Engineer: The target is protein TusB from Marinomonas: MQLHQLNQHTYSETIEETWRHSLQKGDALVLIEEAILRTIHQKKMLKSLIEKQGISLYYLQADAQAYGLTPDIGCALDDTQWVGITLRADSNISW

The starting antibody Fv is: VH: EVQLVESGGGLVKPGGSLRLSCAASGFTLSDYEMHWVRQTPEKRLEWVATIFKKLDYTYFPDSVKGRFTISRDNAKNSLYLQMNSLRAEDTAVYYCARAHRFDGSTNAYALDVWGQGTTVTVSS VL: DIVMTQTPLSLSVTPGQPASISCKSSQRINPNFAFISLNWYLQKPGQSPQLLIYYISNRASGVPDRFSGSGSGTDFTLKISRVEAEDVGVYYCMQDFVVRLTFGGGTKVEIK

Co-folded model of the target and the binder:
């Protein structure tokens, strides 16, 4: 299982295509910083990742709070859980 | 045979300190995420410390954070729990436990090996 | 933190009869979580806890097939199809949400 972390709302088109095609069934996707906004603006795509590609979706609770958001998709991680998930993953990719 | 054996428990006054040891045999302790779990006199199980295999990063619940530390000595294949500023509510049987990742589609863990426990009593 | 509530607190069971133990979480355990597990432990009298069921429904090595686990969302169940004398002890559910380990309060099983 690989852990993928996104920190921007939208990367360049090439990077967007690359991280999406790097996902494998059973991988985890963590939204941090500006990427939290994807839970609002890209919700349909995220739901497809969860339901059709078998991706586990997480977001950093502190960053959601900083944007005043309570996402209804994915699961919130506190800071220590965020560190824990990275330490448990077989490999980590920060985009 | 995979085994964990705790030691170092005893009677201590409030505010005191105690160091627990957990000797592992039959496996390399540094290859595993390890935990300390305590059982209160009311038979409740409470997690109290974690050490990850990567970077020896450590993690604690708020109830013991700042008072307990967890470490390992790879040469002795042993895990330790240093308990400081002990309180009456820290009275419990302390177990070390090995976290095992079972095969499958998930990266999730269960505590598959437990020691026999060591008793800590904090009392005036 | 996720609170795990077990019911009943105790069971007194005639040998050979079934038993059922409920474990309820305060939050949904999302089925898409790669790092969440719900496990069951048995602590026999005078012994340490031992792993019985992992990942909701998988029996640990050496566990008889009269034990089964099931559930989803917030509701999880351990069933013993025919209780035997060696099944006495305290049963605990546990969840691990990214190293936030919480246990149920335990269910004591006795033979009457």
């Amino acid at each position: 299982m690989q852990l993928h972390q996104l920190n921007q709302h939208t990367y360049s088109e090439t990077i967007e295509e690359t991280w999406r095609h790097s996902l494998q069934k059973g991988d985890a996707l963590v939204l941090i910083e500006e990427a939290i906004l994807r839970t609002i603006h890209q919700k349909k795509m995220l739901k497809s990742l969860i339901e059709k590609q078998g991706i586990s979706l997480y977001y950093l609770q502190a960053d959601a709070q900083a944007y005043g958001l309570t996402p209804d998709i994915g699961c919130a991680l506190d800071d220590t859980q965020w560190v824990g998930i990275t330490l448990r993953a077989d490999s980590n990719i920060s985009w | 045979e995979v085994q964990l054996v705790e030691s170092g428990g005893g009677l201590v006054k409030p505010g005191g300190s105690l160091r627990l040891s957990c000797a592992a045999s039959g496996f390399t302790l540094s290859d595993y995420e390890m935990h300390w779990v305590r059982q209160t006199p009311e038979k409740r199980l409470e997690w109290v410390a974690t050490i990850f295999k990567k970077l020896d990063y450590t993690y604690f619940p708020d109830s013991v954070k700042g008072r307990f530390t967890i470490s390992r000595d790879n040469a002795k294949n042993s895990l330790y729990l240093q308990m400081n500023s002990l309180r009456a509510e820290d009275t419990a049987v302390y177990y070390c436990a090995r976290a095992h990742r079972f095969d499958g589609s998930t990266n999730a863990y269960a505590l598959d090996v437990w020691g026999q426990g060591t008793t800590v009593t904090v009392s005036s | 933190d996720i609170v795990m509530t077990q019911t009943p607190l105790s069971l007194s069971v005639t040998p050979g009869q079934p038993a059922s133990i409920s474990c309820k979480s305060s939050q949904r355990i999302n089925p898409n979580f790669a790092f969440i597990s719900l496990n069951w432990y048995l602590q026999k009298p005078g012994q340490s806890p031992q792993l019985l069921i992992y990942y909701i429904s998988n029996r640990a090595s050496g566990v008889p097939d009269r034990f089964s686990g099931s559930g989803s969302g917030t509701d999880f169940t351990l069933k013993i199809s025919r209780v035997e004398a060696e099944d006495v002890g305290v049963y605990y559910c546990m969840q691990d949400f990214v190293v936030r380990l919480t246990f149920g309060g335990g269910t004591k099983v006795e033979i009457k």

Analyst: All structures and binding outcomes here are computed predictions, not measurements.

Engineer: Numbering each chain sequentially, what happens with heavy-chain Tyr109→Glu / light-chain Arg100→Leu?

Analyst: The pair is predicted to weaken binding, so the starting design remains the parent. Light-chain Arg100 forms a salt bridge with target Asp78, hydrogen-bonds to Thr80 and rests against Gln81, whereas leucine only grazes Gln81. Heavy-chain Glu109 lies against target Arg88 as the tyrosine does, without forming a salt bridge. The lost polar contacts are a plausible cause, but either replacement could contribute.

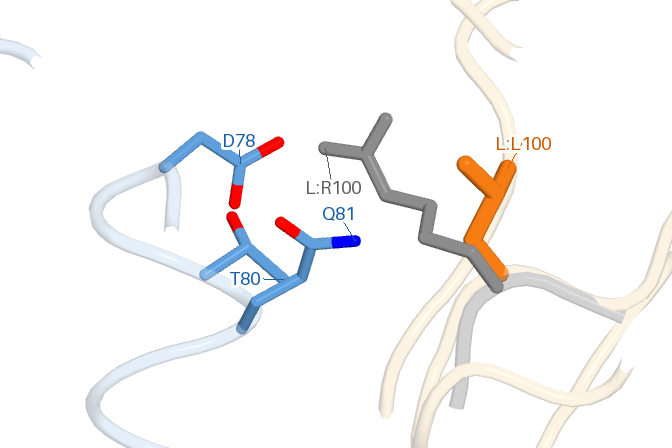
Light-chain Arg100→Leu, with the old side chain in gray, the new one in orange, and target Asp78, Thr80 and Gln81 in blue. The close-ups each come from a single predicted structure, whose polar contacts are dashed; some don't hold up in repeat predictions, and the text doesn't count them.

Engineer: What about heavy-chain Ser105→Arg / light-chain Arg100→Tyr?

Analyst: The modelled interface improves, and this design becomes the parent. In CDR-L3, Tyr100 trades the salt bridge for a hydrogen bond to target Asp78 and lies against Asp78 and Gln81, so a positive charge seems unnecessary there. In CDR-H3, Ser105 has no steady partner, and arginine just brushes target Gly26. The backbone of light-chain Val98 also gains a hydrogen bond to target Arg88. The tyrosine has the more substantial contacts, but neither replacement can take the credit alone.

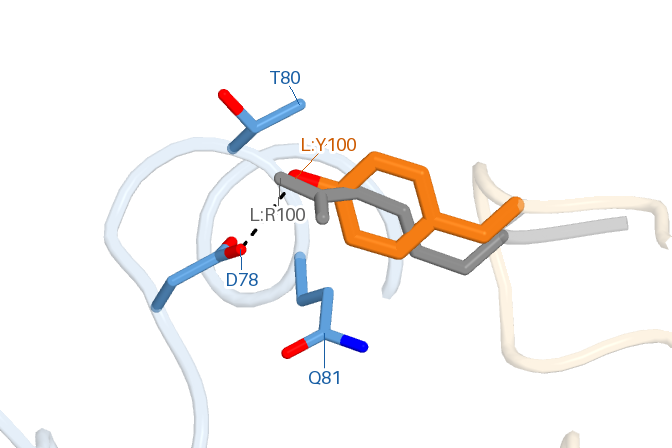
Light-chain Arg100→Tyr beside target Asp78, Thr80 and Gln81.

Engineer: How does heavy-chain Tyr57→Phe fare?

Analyst: Predicted binding is about the same, and the parent stays. Either ring at this CDR-H2 position covers Val83 and Leu87, a hydrophobic patch on a target helix, which suggests the hydroxyl is dispensable. Heavy-chain Arg105 gains a hydrogen bond to the backbone of target Lys25, with no evident benefit.

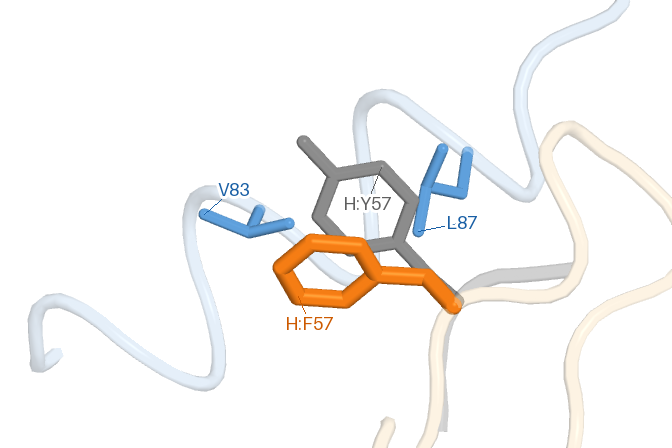
Heavy-chain Tyr57→Phe with target Val83 and Leu87.

Engineer: And light-chain Tyr100→Gly?

Analyst: The modelled interface deteriorates, so tyrosine is kept. With no side chain, glycine gives up the hydrogen bond to target Asp78 and the packing against Asp78 and Gln81. The pose shifts, and neighbouring light-chain Phe97 and Val98 lose contacts too. The tyrosine probably helps seat this loop, although the flexibility of glycine may add to the damage.

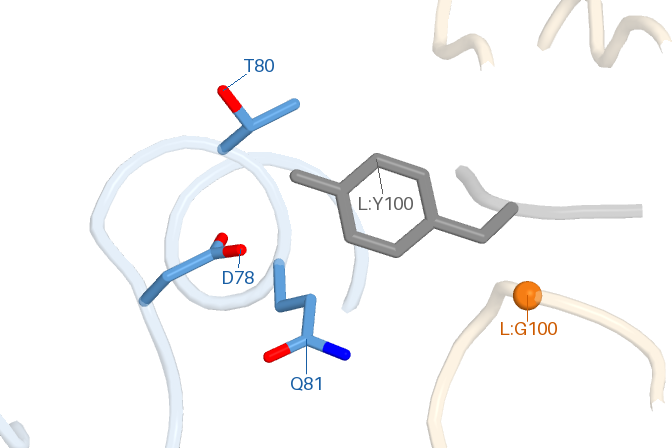
Light-chain Tyr100→Gly near target Asp78, Thr80 and Gln81.

Engineer: What does heavy-chain Phe52→Pro / light-chain Phe97→Met do?

Analyst: It leaves predicted binding roughly level, and neither replacement is carried forward. Heavy-chain Phe52 touches target Gly84, Leu87 and Arg88, while proline hardly reaches Leu87. Light-chain Met97 keeps target Cys75 but exchanges Gln81 for Tyr58. As the pose moves, heavy-chain Asn107 picks up target Tyr58 and Ile85, and light-chain Arg28 meets target Asp72. These gains may offset the losses, so the cost of removing either ring alone is unclear.

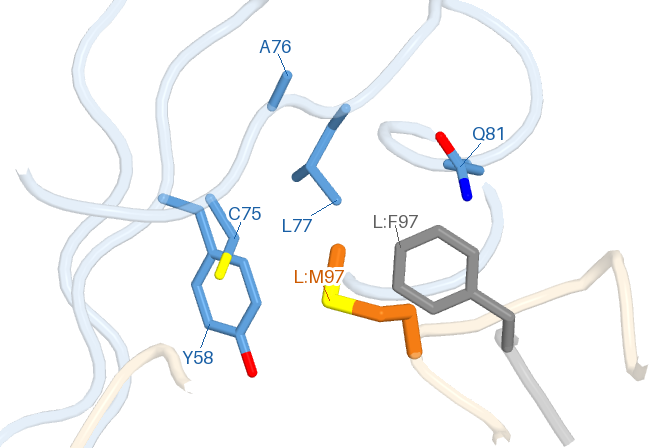
Light-chain Phe97→Met among target Tyr58, Cys75, Ala76, Leu77 and Gln81.

Engineer: What comes of heavy-chain Tyr59→Ile?

Analyst: This replacement is predicted to strengthen binding, giving a new parent. Both side chains contact target Thr80 from CDR-H2, so the local contact does not explain the gain. The pose shifts: heavy-chain Asn107 hydrogen-bonds to the backbone of target Ile85, and light-chain Pro31 and Phe35 reach target Ile50 and Lys25 respectively, while light-chain Phe97 and Val98 lose some packing on the helix. The smaller, branched side chain may let the whole Fv settle more favorably.

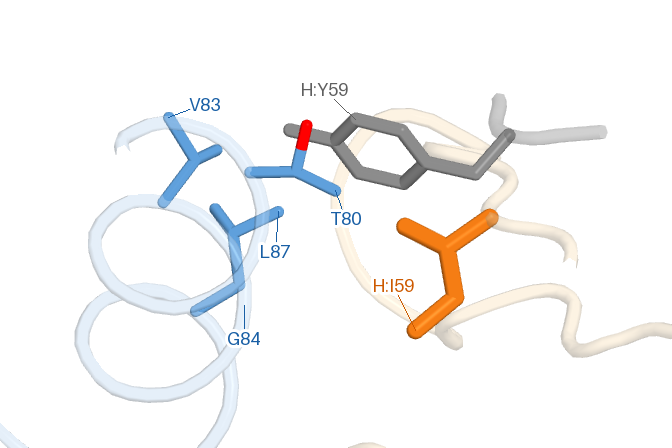
Heavy-chain Tyr59→Ile with target Thr80, Val83, Gly84 and Leu87.

Engineer: How about heavy-chain Tyr57→Leu?

Analyst: Binding is predicted to weaken, and the parent keeps its tyrosine. Leucine still touches target Leu87 but loses Val83, and a new contact between light-chain Val98 and target Cys75 does not make up for it. Since phenylalanine holds both helix residues in the earlier design, this position seems to need the reach and flat face of a ring as well as hydrophobicity.

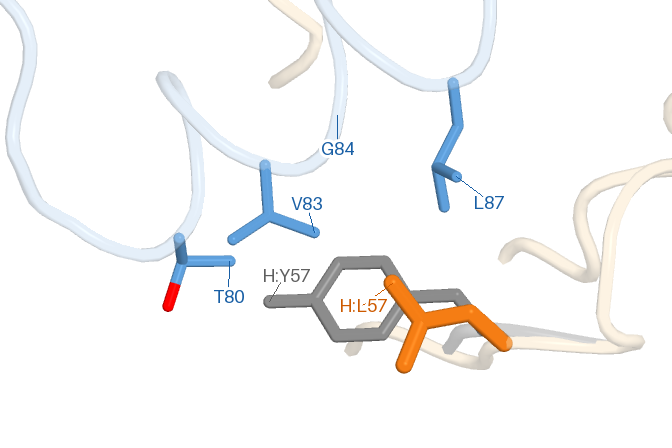
Heavy-chain Tyr57→Leu near target Thr80, Val83, Gly84 and Leu87.

Engineer: And heavy-chain Tyr57→Met / light-chain Val99→His?

Analyst: Here the modelled interface deteriorates, so the parent stands. Methionine, like leucine, retains target Leu87 and loses Val83. In CDR-L3, Val99 sits against target Gln81, Gly84 and Ile85; histidine instead hydrogen-bonds to the backbone of Gly84 and Ile85 and touches Gly84 and Arg88. Meanwhile heavy-chain Asn107 loses its own bond to Ile85, and heavy-chain Phe52 loses target Arg88. The result fits a preference for a ring at heavy-chain position 57, though histidine may share the blame.

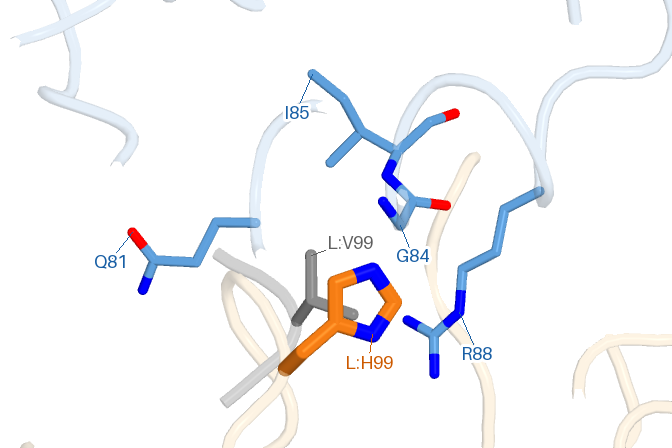
Light-chain Val99→His beside target Gln81, Gly84, Ile85 and Arg88.

Engineer: What is the effect of heavy-chain Gly104→Glu?

Analyst: The modelled interface improves, and the replacement joins the parent. In CDR-H3, Gly104 makes a backbone-to-backbone hydrogen bond with target Met1, whereas glutamate has no lasting target contact, so the benefit appears indirect. The pose changes, bringing light-chain Phe33 against target Ser56 and restoring the backbone hydrogen bonds from light-chain Ala34 to target Ser56 and Tyr58 seen in the starting design. Heavy-chain Asn107 and light-chain Pro31 give up some contacts. Replacing a flexible glycine may favor a loop shape that lets CDR-L1 meet the target strand.

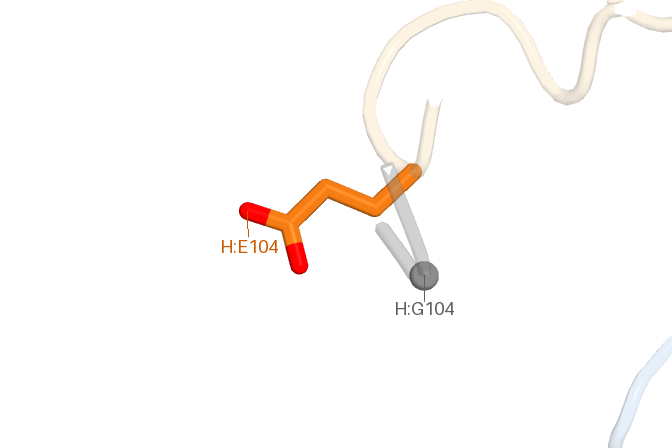
Heavy-chain Gly104→Glu, with no target residue near enough to be drawn.

Engineer: What about heavy-chain Tyr109→Phe?

Analyst: Predicted binding holds steady, and the parent is retained. Both rings lie against target Arg88 from CDR-H3, and no other contact changes. An aromatic face suits the flat, charged end of an arginine, and the hydroxyl apparently adds little.

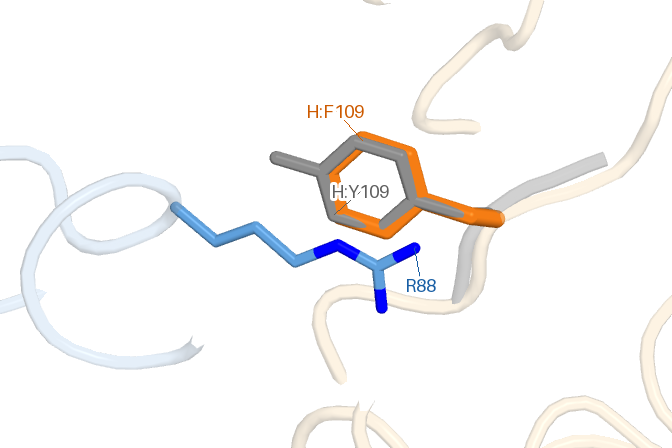
Heavy-chain Tyr109→Phe beside target Arg88.

Engineer: How does heavy-chain Asn107→Leu turn out?

Analyst: It is predicted to weaken binding greatly and is not kept. In the parent, this CDR-H3 asparagine touches only target Met1, while leucine also reaches Ile85, Arg88 and Ala89. However, light-chain Phe35 loses target Met1, and the backbone of light-chain Ala34 loses its hydrogen bond to target Tyr58. Leucine may intrude on a surface that Phe35 already occupies and so unsettle CDR-L1. More contact at one residue can come at the expense of the interface as a whole.

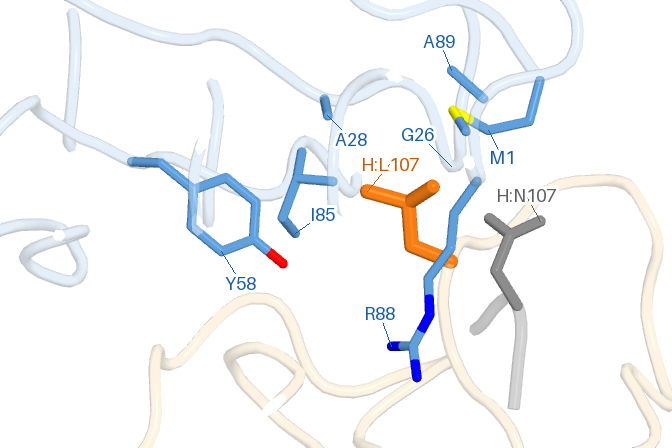
Heavy-chain Asn107→Leu among target residues including Met1, Tyr58, Ile85, Arg88 and Ala89.

Engineer: And light-chain Phe33→Tyr?

Analyst: The modelled interface is essentially unchanged, so phenylalanine stays. Either ring in CDR-L1 lies across target strand residues Ser56, Leu57, Tyr58 and Cys75. The added hydroxyl finds no hydrogen-bond partner on the target, which may be why it brings nothing.

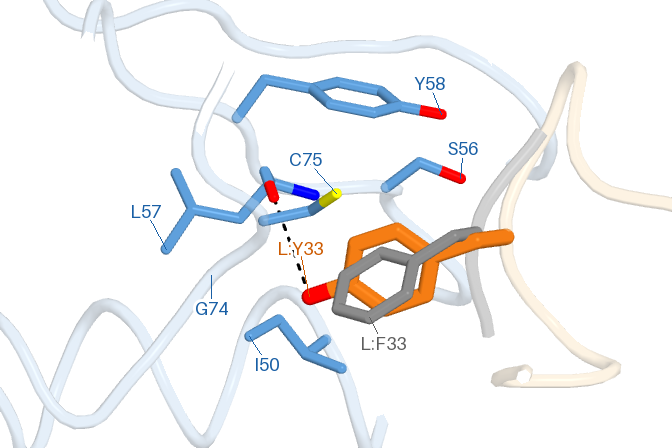
Light-chain Phe33→Tyr with target residues including Ser56, Leu57, Tyr58 and Cys75.

Engineer: What happens with heavy-chain Phe52→Ile / Lys54→Arg?

Analyst: There is no clear change in predicted binding, and the parent remains. In CDR-H2, Ile52 keeps target Gly84 and Leu87 but loses Arg88. Arg54 still leans on target Leu87, though without the hydrogen bond that lysine makes to the backbone of Ala89. Covering Leu87 may matter more than those particular contacts.

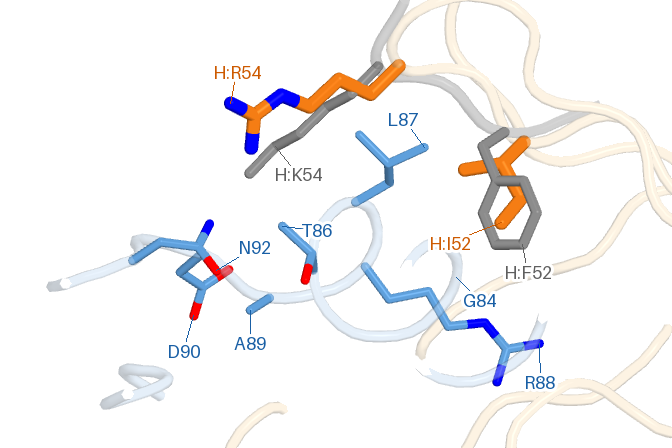
Heavy-chain Phe52→Ile / Lys54→Arg near target residues including Gly84, Leu87, Arg88 and Ala89.

Engineer: What does heavy-chain Leu55→Ile give?

Analyst: The design is predicted to bind about as well as the parent, which keeps leucine. Both isomers touch target Leu87 from CDR-H2. Heavy-chain Phe52 loses target Arg88 and heavy-chain Lys54 loses Leu87, suggesting that this loop tolerates small packing rearrangements.

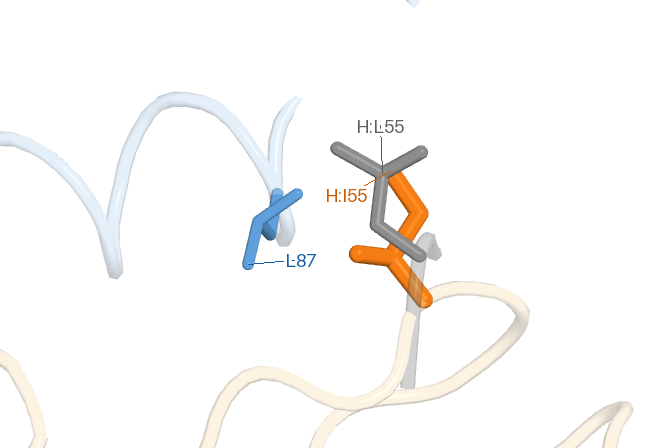
Heavy-chain Leu55→Ile beside target Leu87.

Engineer: How about heavy-chain Arg101→Lys / light-chain Phe33→Asn?

Analyst: The modelled interface neither improves nor deteriorates appreciably, so the parent stays. In CDR-H3, lysine preserves the salt bridge to target Asp90 but drops the hydrogen bond to the backbone of Arg88. Light-chain Asn33 only skims target Ser56 and Tyr58, and heavy-chain Glu104 comes close to the like-charged target Asp90. These changes look unfavorable, and the contacts do not explain why they cost so little.

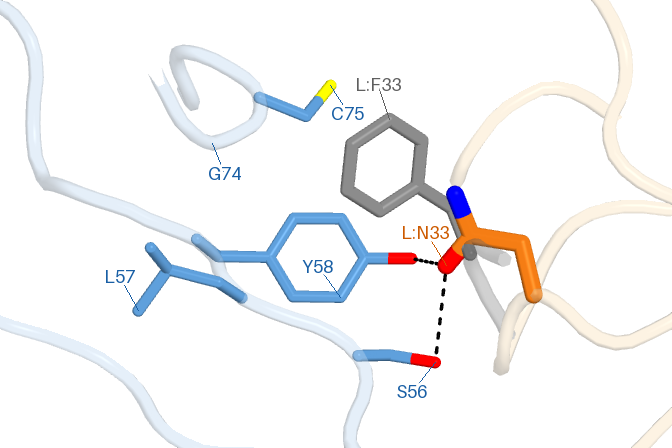
Light-chain Phe33→Asn with target Ser56, Leu57, Tyr58, Gly74 and Cys75.

Engineer: Which design is best overall?

Analyst: The one carrying heavy-chain Tyr59→Ile / Gly104→Glu / Ser105→Arg and light-chain Arg100→Tyr. It is predicted to bind far better than the starting design, and its interface is modelled with confidence. Its sequence is: VH: EVQLVESGGGLVKPGGSLRLSCAASGFTLSDYEMHWVRQTPEKRLEWVATIFKKLDYTIFPDSVKGRFTISRDNAKNSLYLQMNSLRAEDTAVYYCARAHRFDERTNAYALDVWGQGTTVTVSS VL: DIVMTQTPLSLSVTPGQPASISCKSSQRINPNFAFISLNWYLQKPGQSPQLLIYYISNRASGVPDRFSGSGSGTDFTLKISRVEAEDVGVYYCMQDFVVYLTFGGGTKVEIK

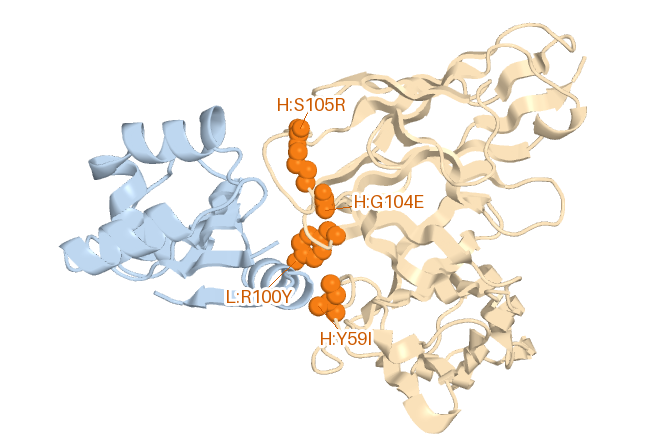
The whole final complex, with the target in pale blue, the binder in pale orange and the side chains that differ from the start as orange spheres.

Engineer: So what does this target want from a binder?

Analyst: The predictions favor a binder built around the target helix from Thr80 to Arg88. Target Arg88 takes salt bridges from heavy-chain Glu33 and light-chain Asp96, and aromatic packing from heavy-chain Tyr109 and light-chain Phe35. Of those, only Tyr109 is varied, and phenylalanine serves equally well. Nearby, target Asp90 pairs with arginine or lysine at heavy-chain position 101, while the backbone of light-chain Ala34 holds the target strand at Ser56 and Tyr58.

The clearest preferences are an aromatic ring at heavy-chain position 57 to span target Val83 and Leu87, and a large hydrogen-bonding side chain such as tyrosine at light-chain position 100 to meet target Asp78. In the heavy chain, the models also favor isoleucine over tyrosine at 59 and glutamate over glycine at 104, probably through the overall pose, along with the small, polar asparagine at 107. Heavy-chain positions 52, 54 and 55 and light-chain position 33 appear more forgiving.

The predictions argue against swapping the ring at heavy-chain position 57 for an aliphatic chain, against stripping light-chain position 100 of its polar reach, and most strongly against leucine at heavy-chain position 107.